# Interface mutations in an antibody Fv designed against a bacterial DUF86 domain-containing protein

Target, the DUF86 domain-containing protein: MHPDLADLLRRRLAVISDHAWRDRDSAGHLEALKEVSEKISAWTLENRSGLDPQLRHYLANCSFDKALAHISAA

Starting Fv: VH: EVQLVQSGAEVKKPGESLKISCKGSGYGISFSFLGWVRQMPGKGLEWMGLISLLTSVTEYSPSFQGQVTISADKSITTAYLQWSSLKASDTAMYYCARVFFLEPDEEGSWGQGTLVTVSS VL: DIVMTQTPLSSPVTLGQPASISCRSSQSLSGSNGVTGLSWLQQRPGQPPRLLIYEASNRASGVPDRFSGSGAGTDFTLKISRVEAEDVGVYYCMQDHKGPNTFGGGTKVEIK

The predicted pose of the binder on its target:
Amino acid sequence: MHPDLADLLRRRLAVISDHAWRDRDSAGHLEALKEVSEKISAWTLENRSGLDPQLRHYLANCSFDKALAHISAA
Amino acid sequence: EVQLVQSGAEVKKPGESLKISCKGSGYGISFSFLGWVRQMPGKGLEWMGLISLLTSVTEYSPSFQGQVTISADKSITTAYLQWSSLKASDTAMYYCARVFFLEPDEEGSWGQGTLVTVSS
Amino acid sequence: DIVMTQTPLSSPVTLGQPASISCRSSQSLSGSNGVTGLSWLQQRPGQPPRLLIYEASNRASGVPDRFSGSGAGTDFTLKISRVEAEDVGVYYCMQDHKGPNTFGGGTKVEIK
Repeated sequence: MHPDLADLLRRRLAVISDHAWRDRDSAGHLEALKEVSEKISAWTLENRSGLDPQLRHYLANCSFDKALAHISAA
Repeated sequence: EVQLVQSGAEVKKPGESLKISCKGSGYGISFSFLGWVRQMPGKGLEWMGLISLLTSVTEYSPSFQGQVTISADKSITTAYLQWSSLKASDTAMYYCARVFFLEPDEEGSWGQGTLVTVSS
Repeated sequence: DIVMTQTPLSSPVTLGQPASISCRSSQSLSGSNGVTGLSWLQQRPGQPPRLLIYEASNRASGVPDRFSGSGAGTDFTLKISRVEAEDVGVYYCMQDHKGPNTFGGGTKVEIK
């Protein structure tokens, strides 16, 4: 279980689903999406020794819903 | 199927700049980490660093930090390795490879290599 | 950096006989979930490297079953049960457990 990754994944999903923010401030919305995506990539590099193969697959394919469900089901 | 295709061989003089490329294609490539590996003539493999094609987050091996620049253009799924000023000791074969998010049924993806020759 | 030490440096083998290559890491390659960040690569003469084994013991797609990997922690072995002419080349272990990735020095397999 990776609670810090789960937090990042939830934040990314929240940013994507906030259509009102995107419509109101598309540049700020895009920047927030880039920032959280960079944090997920940095986390992955720092924590790569702890990733099971299925989680690696989901992160490698940007299947972040599946990645979150996977680490939440454990 | 993931494929990595590298730019062609280069013959350069010391002090010249150079940027070589590794273009990926196939399912999932946009989210991949790509690594660069040096092999000097007659020598073993040396890890140089890696980059996320999605986010451009990089990691360098210490001996290459500040010696080369690794970058990416995610719109064309391409990673780059570049030198601002080549040295004769940069003469080597350079490979790119898809790293640590390998699938159990994946072939393992390495580029064909780019030979860089730096001589007076 | 994790240091990877391979032995032997050269392994001349009679066709049809087994070969065994050792790789030792300076720290454990076992992740917290039990995943081992150890791969084996083959480089045939004049070719790019090719993945043979990932996670210490899993054969990559298209790799013949005469190749097997074993080991855990800091000690790993690649075995070729019956060496064929096409197996000539240099074999490398590589770790991706802790950044930066690092390679062993290589083991040359050749037919005597």

The site was largely helical. The heavy chain covered target Leu45 and residues from Ser37 to Cys62, while the light chain met the stretch from Arg48 to Arg56. Numbering is sequential within each chain, and residues without a chain label belong to the target.

All structures and outcomes were computed, with nothing measured in a laboratory. Each mutant was made from and compared with the current lead, initially the starting Fv.

## The Arg48, Leu45 and Cys62 surfaces

Light-chain lysine 98 to tyrosine and proline 100 to aspartate changed two residues that grazed Arg48. The model indicated a weaker interface. It gave no reliable pose, leaving the cause open.

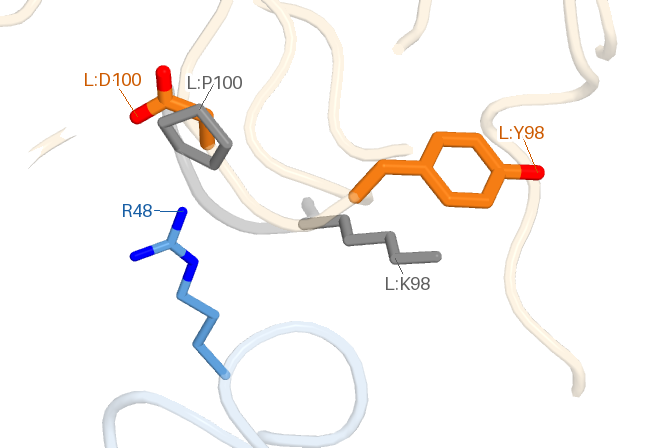
Light-chain lysine 98 to tyrosine and proline 100 to aspartate are overlaid on the earlier pose beside Arg48, with old side chains gray, new ones orange and target residues blue. Dashes in these pictures mark polar contacts in a single prediction; the description keeps to bonds found in a majority of the models.

Heavy-chain phenylalanine 33 to isoleucine and phenylalanine 101 to glutamate removed one ring from Leu45 and another from Thr44, Arg56 and Ala60. Owing to these mutations, the complex was predicted to weaken. Its geometry was uncertain, but lost nonpolar packing was a plausible cause.

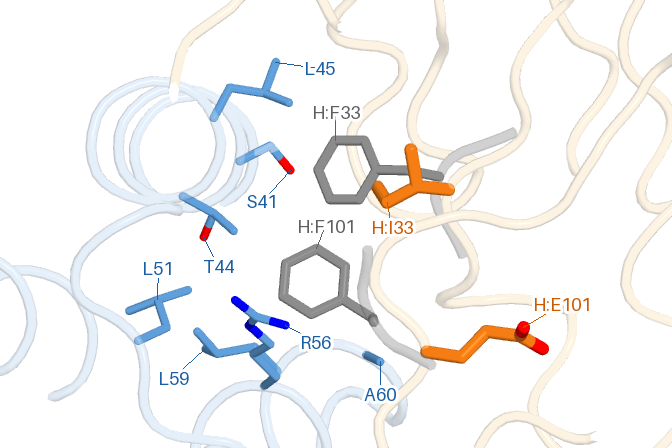
Heavy-chain phenylalanine 33 to isoleucine and phenylalanine 101 to glutamate are overlaid on the earlier pose near Thr44, Leu45, Arg56 and Ala60.

Heavy-chain phenylalanine 31 to tyrosine altered a ring against Ala60, Asn61 and Cys62, while light-chain glutamate 55 to lysine reversed a charge paired with Arg56. This mutant was predicted to engage the target about as strongly as the current lead, which was retained. No dependable pose emerged, but the salt bridge may have been dispensable.

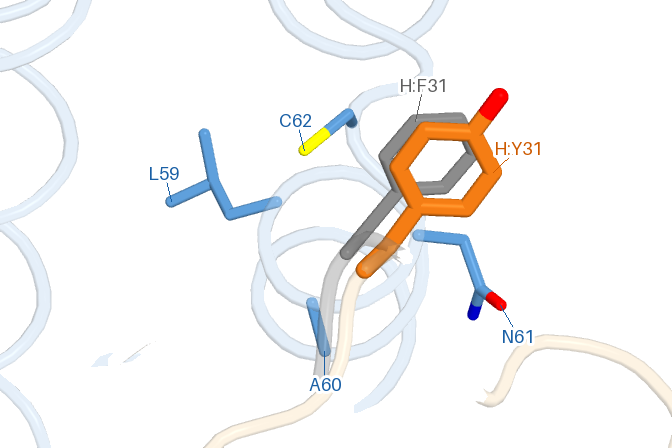
Heavy-chain phenylalanine 31 to tyrosine is shown with Ala60, Asn61 and Cys62.

Heavy-chain phenylalanine 31 to tryptophan, on that same patch, was evaluated with heavy-chain leucine 50 to phenylalanine, at a Leu45 contact. Predicted binding was weaker than the current lead's. Either larger side chain might have crowded the interface, although the pose was unresolved.

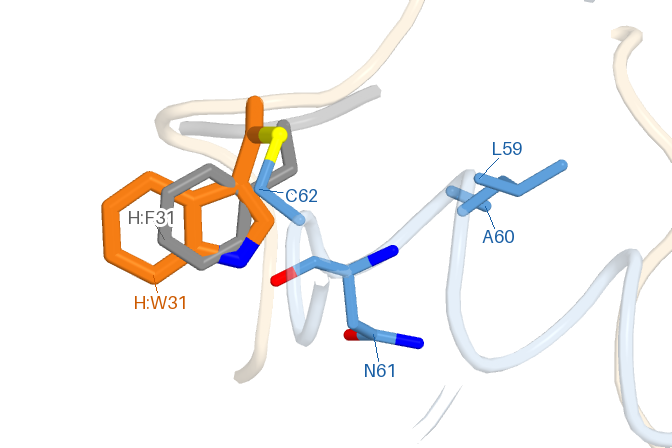
Heavy-chain phenylalanine 31 to tryptophan is shown with Ala60, Asn61 and Cys62.

Heavy-chain phenylalanine 100 to lysine replaced a ring against Leu45 and Arg48, and light-chain aspartate 96 to glutamate lengthened a residue whose backbone hydrogen-bonded to Arg48. Put simply, the mutant was expected to stick less tightly. It could not be placed reliably, but a positive charge beside Arg48 may have been unfavorable.

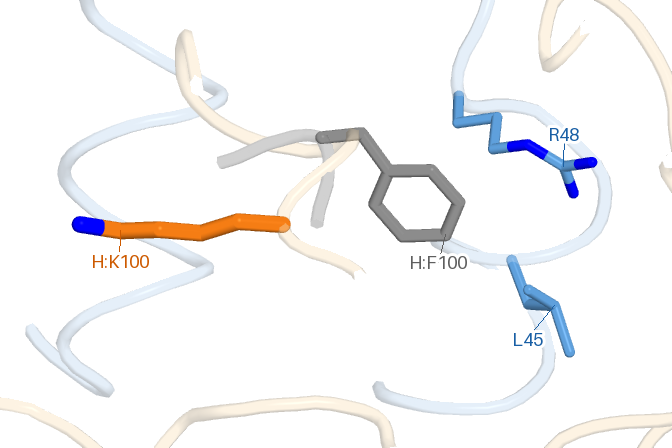
Heavy-chain phenylalanine 100 to lysine is shown with Leu45 and Arg48.

Heavy-chain phenylalanine 31 to lysine, against Ala60, Asn61 and Cys62, accompanied light-chain histidine 97 to leucine, against Ser49. The model indicated a much stronger interface, and this mutant became the current lead. The lysine touched only Cys62, and the leucine stayed on Ser49. Light-chain Val35 gained contact with Asp52, Pro53 and Arg56, while light-chain Glu55 lost its salt bridge. Either mutation may have let the Fv settle more favorably.

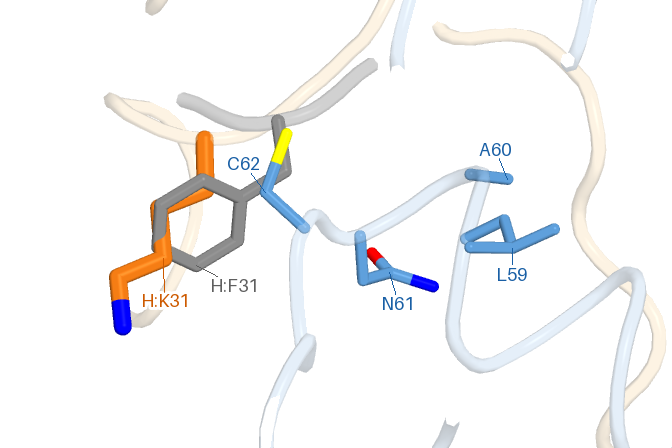
Heavy-chain phenylalanine 31 to lysine is shown with Ala60, Asn61 and Cys62.

Heavy-chain phenylalanine 33 to arginine replaced a ring on Leu45 and Ala60, and light-chain glycine 99 to serine altered a marginal neighbor of Arg48. Owing to the pair, the modelled complex weakened greatly. No pose was trustworthy, but charge probably suited this nonpolar patch poorly.

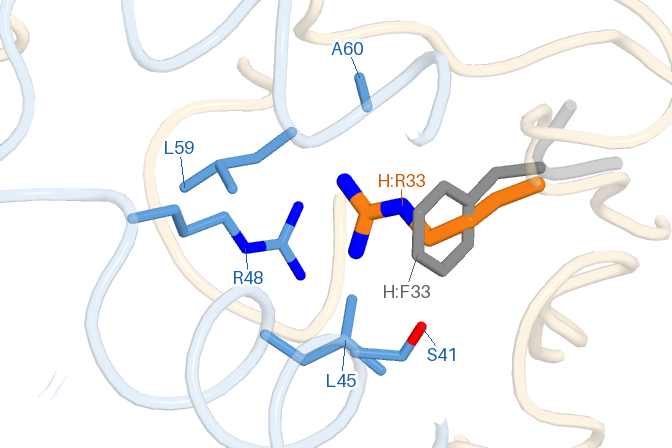
Heavy-chain phenylalanine 33 to arginine is overlaid on the earlier pose near Leu45, Arg48 and Ala60.

Heavy-chain glutamate 59 to valine removed the salt-bridge partner of Arg48, and heavy-chain leucine 102 to valine shortened a residue against Arg56 and His57. This mutant was predicted to engage far less strongly than the current lead. Lost charge pairing or packing could have been responsible, though the geometry was undetermined.

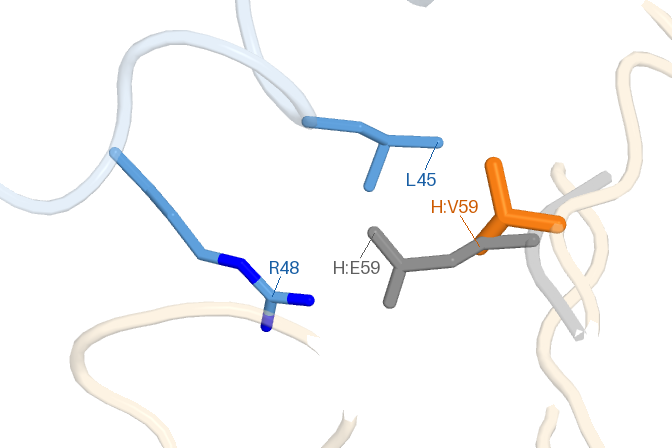
Heavy-chain glutamate 59 to valine is overlaid on the earlier pose near Leu45 and Arg48.

Heavy-chain glutamate 59 to aspartate, at the Arg48 salt bridge, was evaluated with heavy-chain phenylalanine 100 to tyrosine, against Leu45, Arg48 and Ala60. Computed binding was far weaker, with no credible pose. The shorter acid may have reached Arg48 poorly, or the added hydroxyl may have disturbed nonpolar packing.

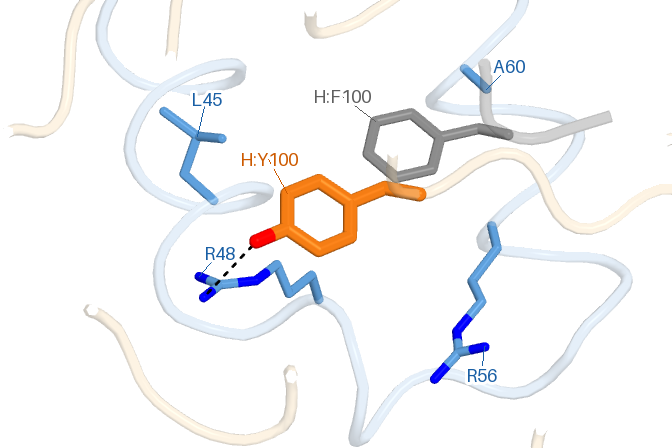
Heavy-chain phenylalanine 100 to tyrosine is shown with Leu45, Arg48, Arg56 and Ala60.

## The Ser49, Pro53 and Cys62 edges

Light-chain valine 35 to tyrosine enlarged a residue on Asp52, Pro53 and Arg56, and light-chain leucine 97 to phenylalanine enlarged one on Ser49. In short, the mutant was expected to stick much more tightly, and it became the current lead. The tyrosine lay against Pro53 and Arg56, while the phenylalanine kept Ser49 and added a backbone-to-backbone hydrogen bond with it. Light-chain Lys98 lost contact with Ser49. Broader aromatic surfaces may have helped, but neither mutation was tested alone.

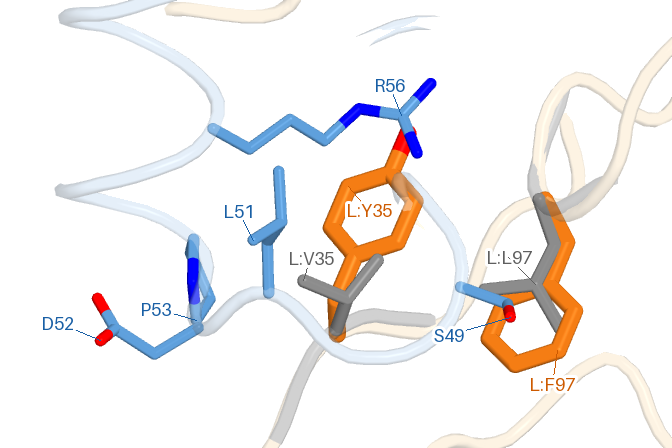
Light-chain valine 35 to tyrosine and leucine 97 to phenylalanine are shown with Ser49, Asp52, Pro53 and Arg56.

Light-chain phenylalanine 97 to histidine, on Ser49, was paired with light-chain lysine 98 to glutamate, at the fringe of Arg48. The model indicated a weaker interface. The contacts were unchanged and did not explain the decline.

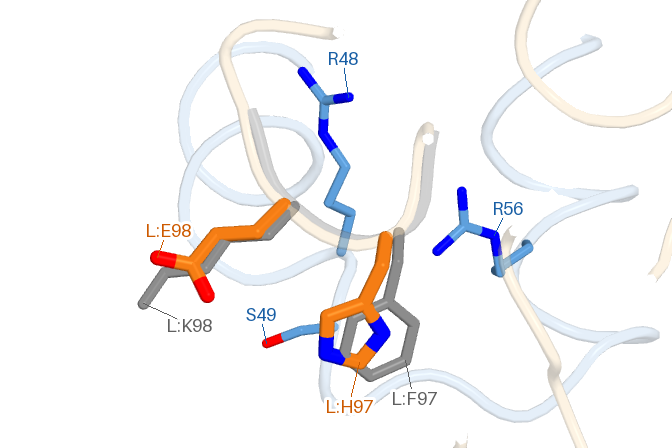
Light-chain phenylalanine 97 to histidine and lysine 98 to glutamate are shown with Arg48, Ser49 and Arg56.

Heavy-chain leucine 54 to phenylalanine changed a Cys62 contact, and heavy-chain phenylalanine 101 to leucine changed a residue that by then only brushed Asn61. With these mutations the predicted complex strengthened, and both were carried forward. The new ring rested on Cys62, while the leucine scarcely reached His57. Fuller packing on the cysteine was one possible explanation.

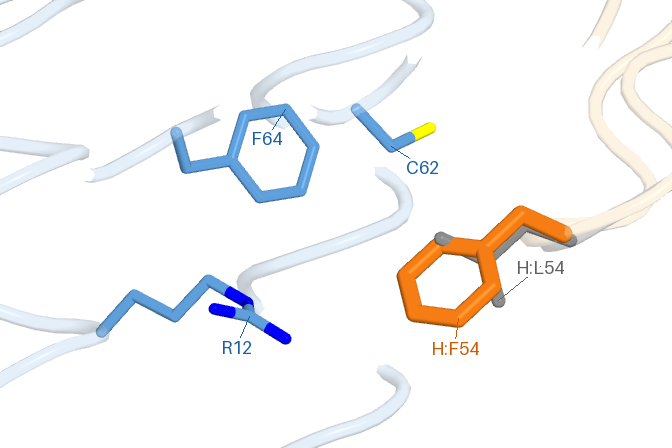
Heavy-chain leucine 54 to phenylalanine is shown with Arg12, Cys62 and Phe64.

Heavy-chain leucine 101 to serine, at the fringe of His57, accompanied light-chain phenylalanine 97 to arginine, on Ser49. This mutant was predicted to engage less strongly than the current lead. The serine still grazed His57, and the arginine hydrogen-bonded to the Ser49 backbone. Light-chain Asn33 switched its hydrogen bonding from the Gly50 backbone to those of Ser49 and Leu51. These bonds perhaps failed to offset the lost nonpolar surface.

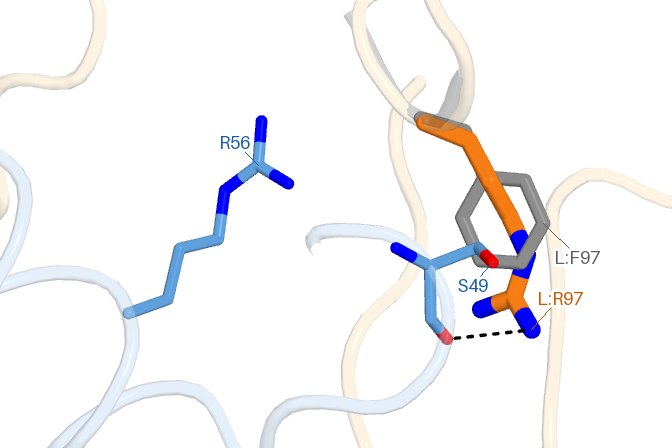
Light-chain phenylalanine 97 to arginine is shown with Ser49 and Arg56.

## The Leu45 helix and its surroundings

Heavy-chain valine 57 to tyrosine enlarged a residue on Glu38, Ser41 and Ala42, and light-chain glycine 34 to tryptophan enlarged one that skimmed Pro53. On evaluation, predicted binding was weaker. The tyrosine also reached Leu45, and the tryptophan covered Leu51, Asp52 and Pro53, but the Fv shifted. Although light-chain Glu55 regained its Arg56 salt bridge, heavy-chain Glu59 and Phe100 both lost Arg48, which probably outweighed the gains.

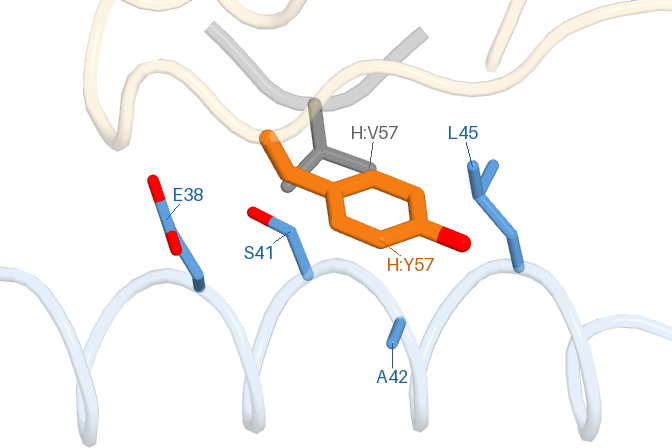
Heavy-chain valine 57 to tyrosine is shown with Glu38, Ser41, Ala42 and Leu45.

Heavy-chain phenylalanine 33 to aspartate, on Leu45 and Ala60, came with light-chain lysine 98 to glutamine, at the edge of Arg48. Put simply, the mutant was expected to stick far less tightly. Its pose was unresolved, but charge on the nonpolar patch was again a likely cause.

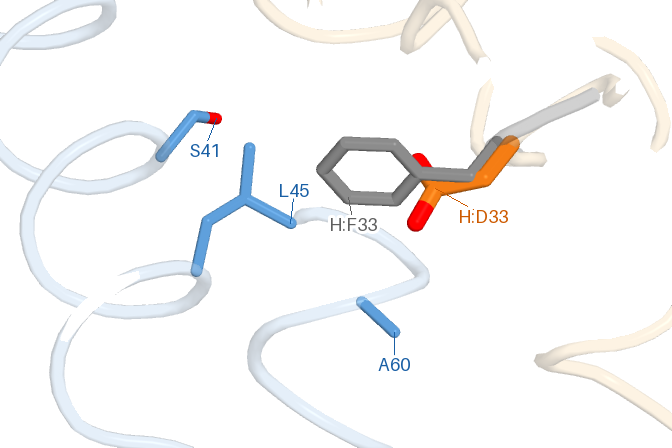
Heavy-chain phenylalanine 33 to aspartate is overlaid on the earlier pose near Ser41, Leu45 and Ala60.

Heavy-chain phenylalanine 54 to lysine, on Cys62, was combined with heavy-chain phenylalanine 100 to tyrosine, on Leu45, Arg48 and Ala60. The model indicated a much weaker interface. The new lysine kept Cys62, but heavy-chain Lys31 lost it. The new tyrosine hydrogen-bonded to Arg48 and reached Arg56 but left Leu45, while light-chain Tyr35 gained a hydrogen bond to Arg56. Polar contacts apparently substituted poorly for hydrophobic ones.

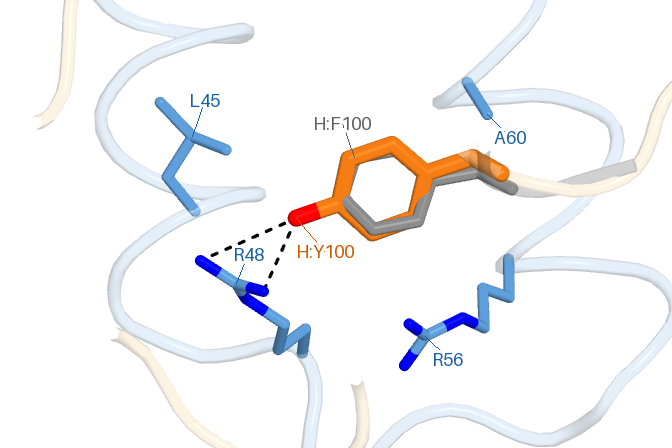
Heavy-chain phenylalanine 100 to tyrosine is shown with Leu45, Arg48, Arg56 and Ala60.

Light-chain glycine 34 to arginine and lysine 98 to threonine changed residues that grazed Pro53 and Arg48, respectively. With this pair, the modelled complex stayed about as strong, and the current lead was retained. Both residues remained peripheral, which may explain the tolerance. Light-chain Asn33 gained hydrogen bonds to the Ser49 and Leu51 backbones without evident benefit.

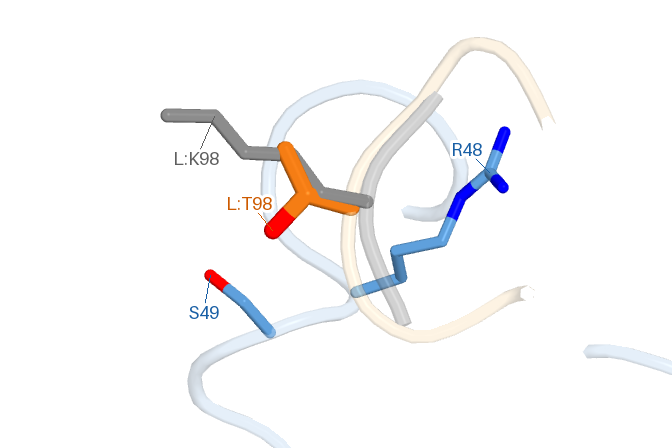
Light-chain lysine 98 to threonine is shown with Arg48 and Ser49.

## The whole interface

The best design overall: VH: EVQLVQSGAEVKKPGESLKISCKGSGYGISKSFLGWVRQMPGKGLEWMGLISLFTSVTEYSPSFQGQVTISADKSITTAYLQWSSLKASDTAMYYCARVFLLEPDEEGSWGQGTLVTVSS VL: DIVMTQTPLSSPVTLGQPASISCRSSQSLSGSNGYTGLSWLQQRPGQPPRLLIYEASNRASGVPDRFSGSGAGTDFTLKISRVEAEDVGVYYCMQDFKGPNTFGGGTKVEIK

It differed from the start by heavy-chain Lys31, Phe54 and Leu101 and light-chain Tyr35 and Phe97. Its interface was confidently modelled, and its predicted binding was far stronger.

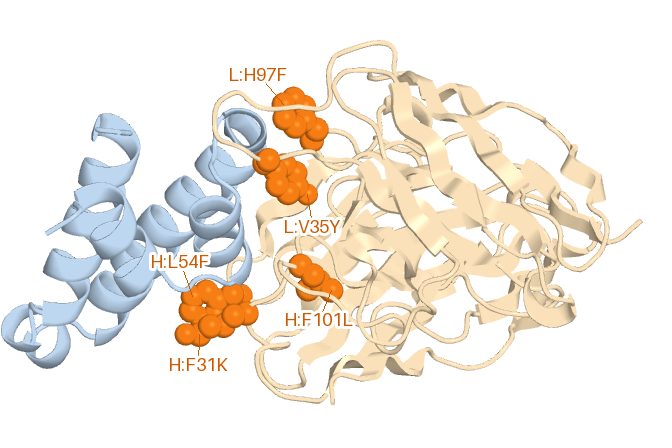
The whole complex is shown with the target pale blue, the Fv pale orange and side chains differing from the start as orange spheres.

The predictions favored a nonpolar center, with heavy-chain Phe33 and Phe100 on Leu45 and Ala60, and heavy-chain Leu50 alongside. Around it, heavy-chain Glu59 paired with Arg48, light-chain Asp96 paired with Arg56, and heavy-chain Leu102 lay on Pro53 and His57. At the edges they favored aromatic residues at heavy-chain 54 and light-chain 35 and 97, lysine at heavy-chain 31 and a compact valine at heavy-chain 57.

Because every mutation came in a pair, these preferences remained inferences. Within that limit, the predictions argued against charge at heavy-chain 33, charge or a hydroxyl at heavy-chain 100, shortening or removing the acid at heavy-chain 59, and added bulk that drew the heavy chain away from Arg48.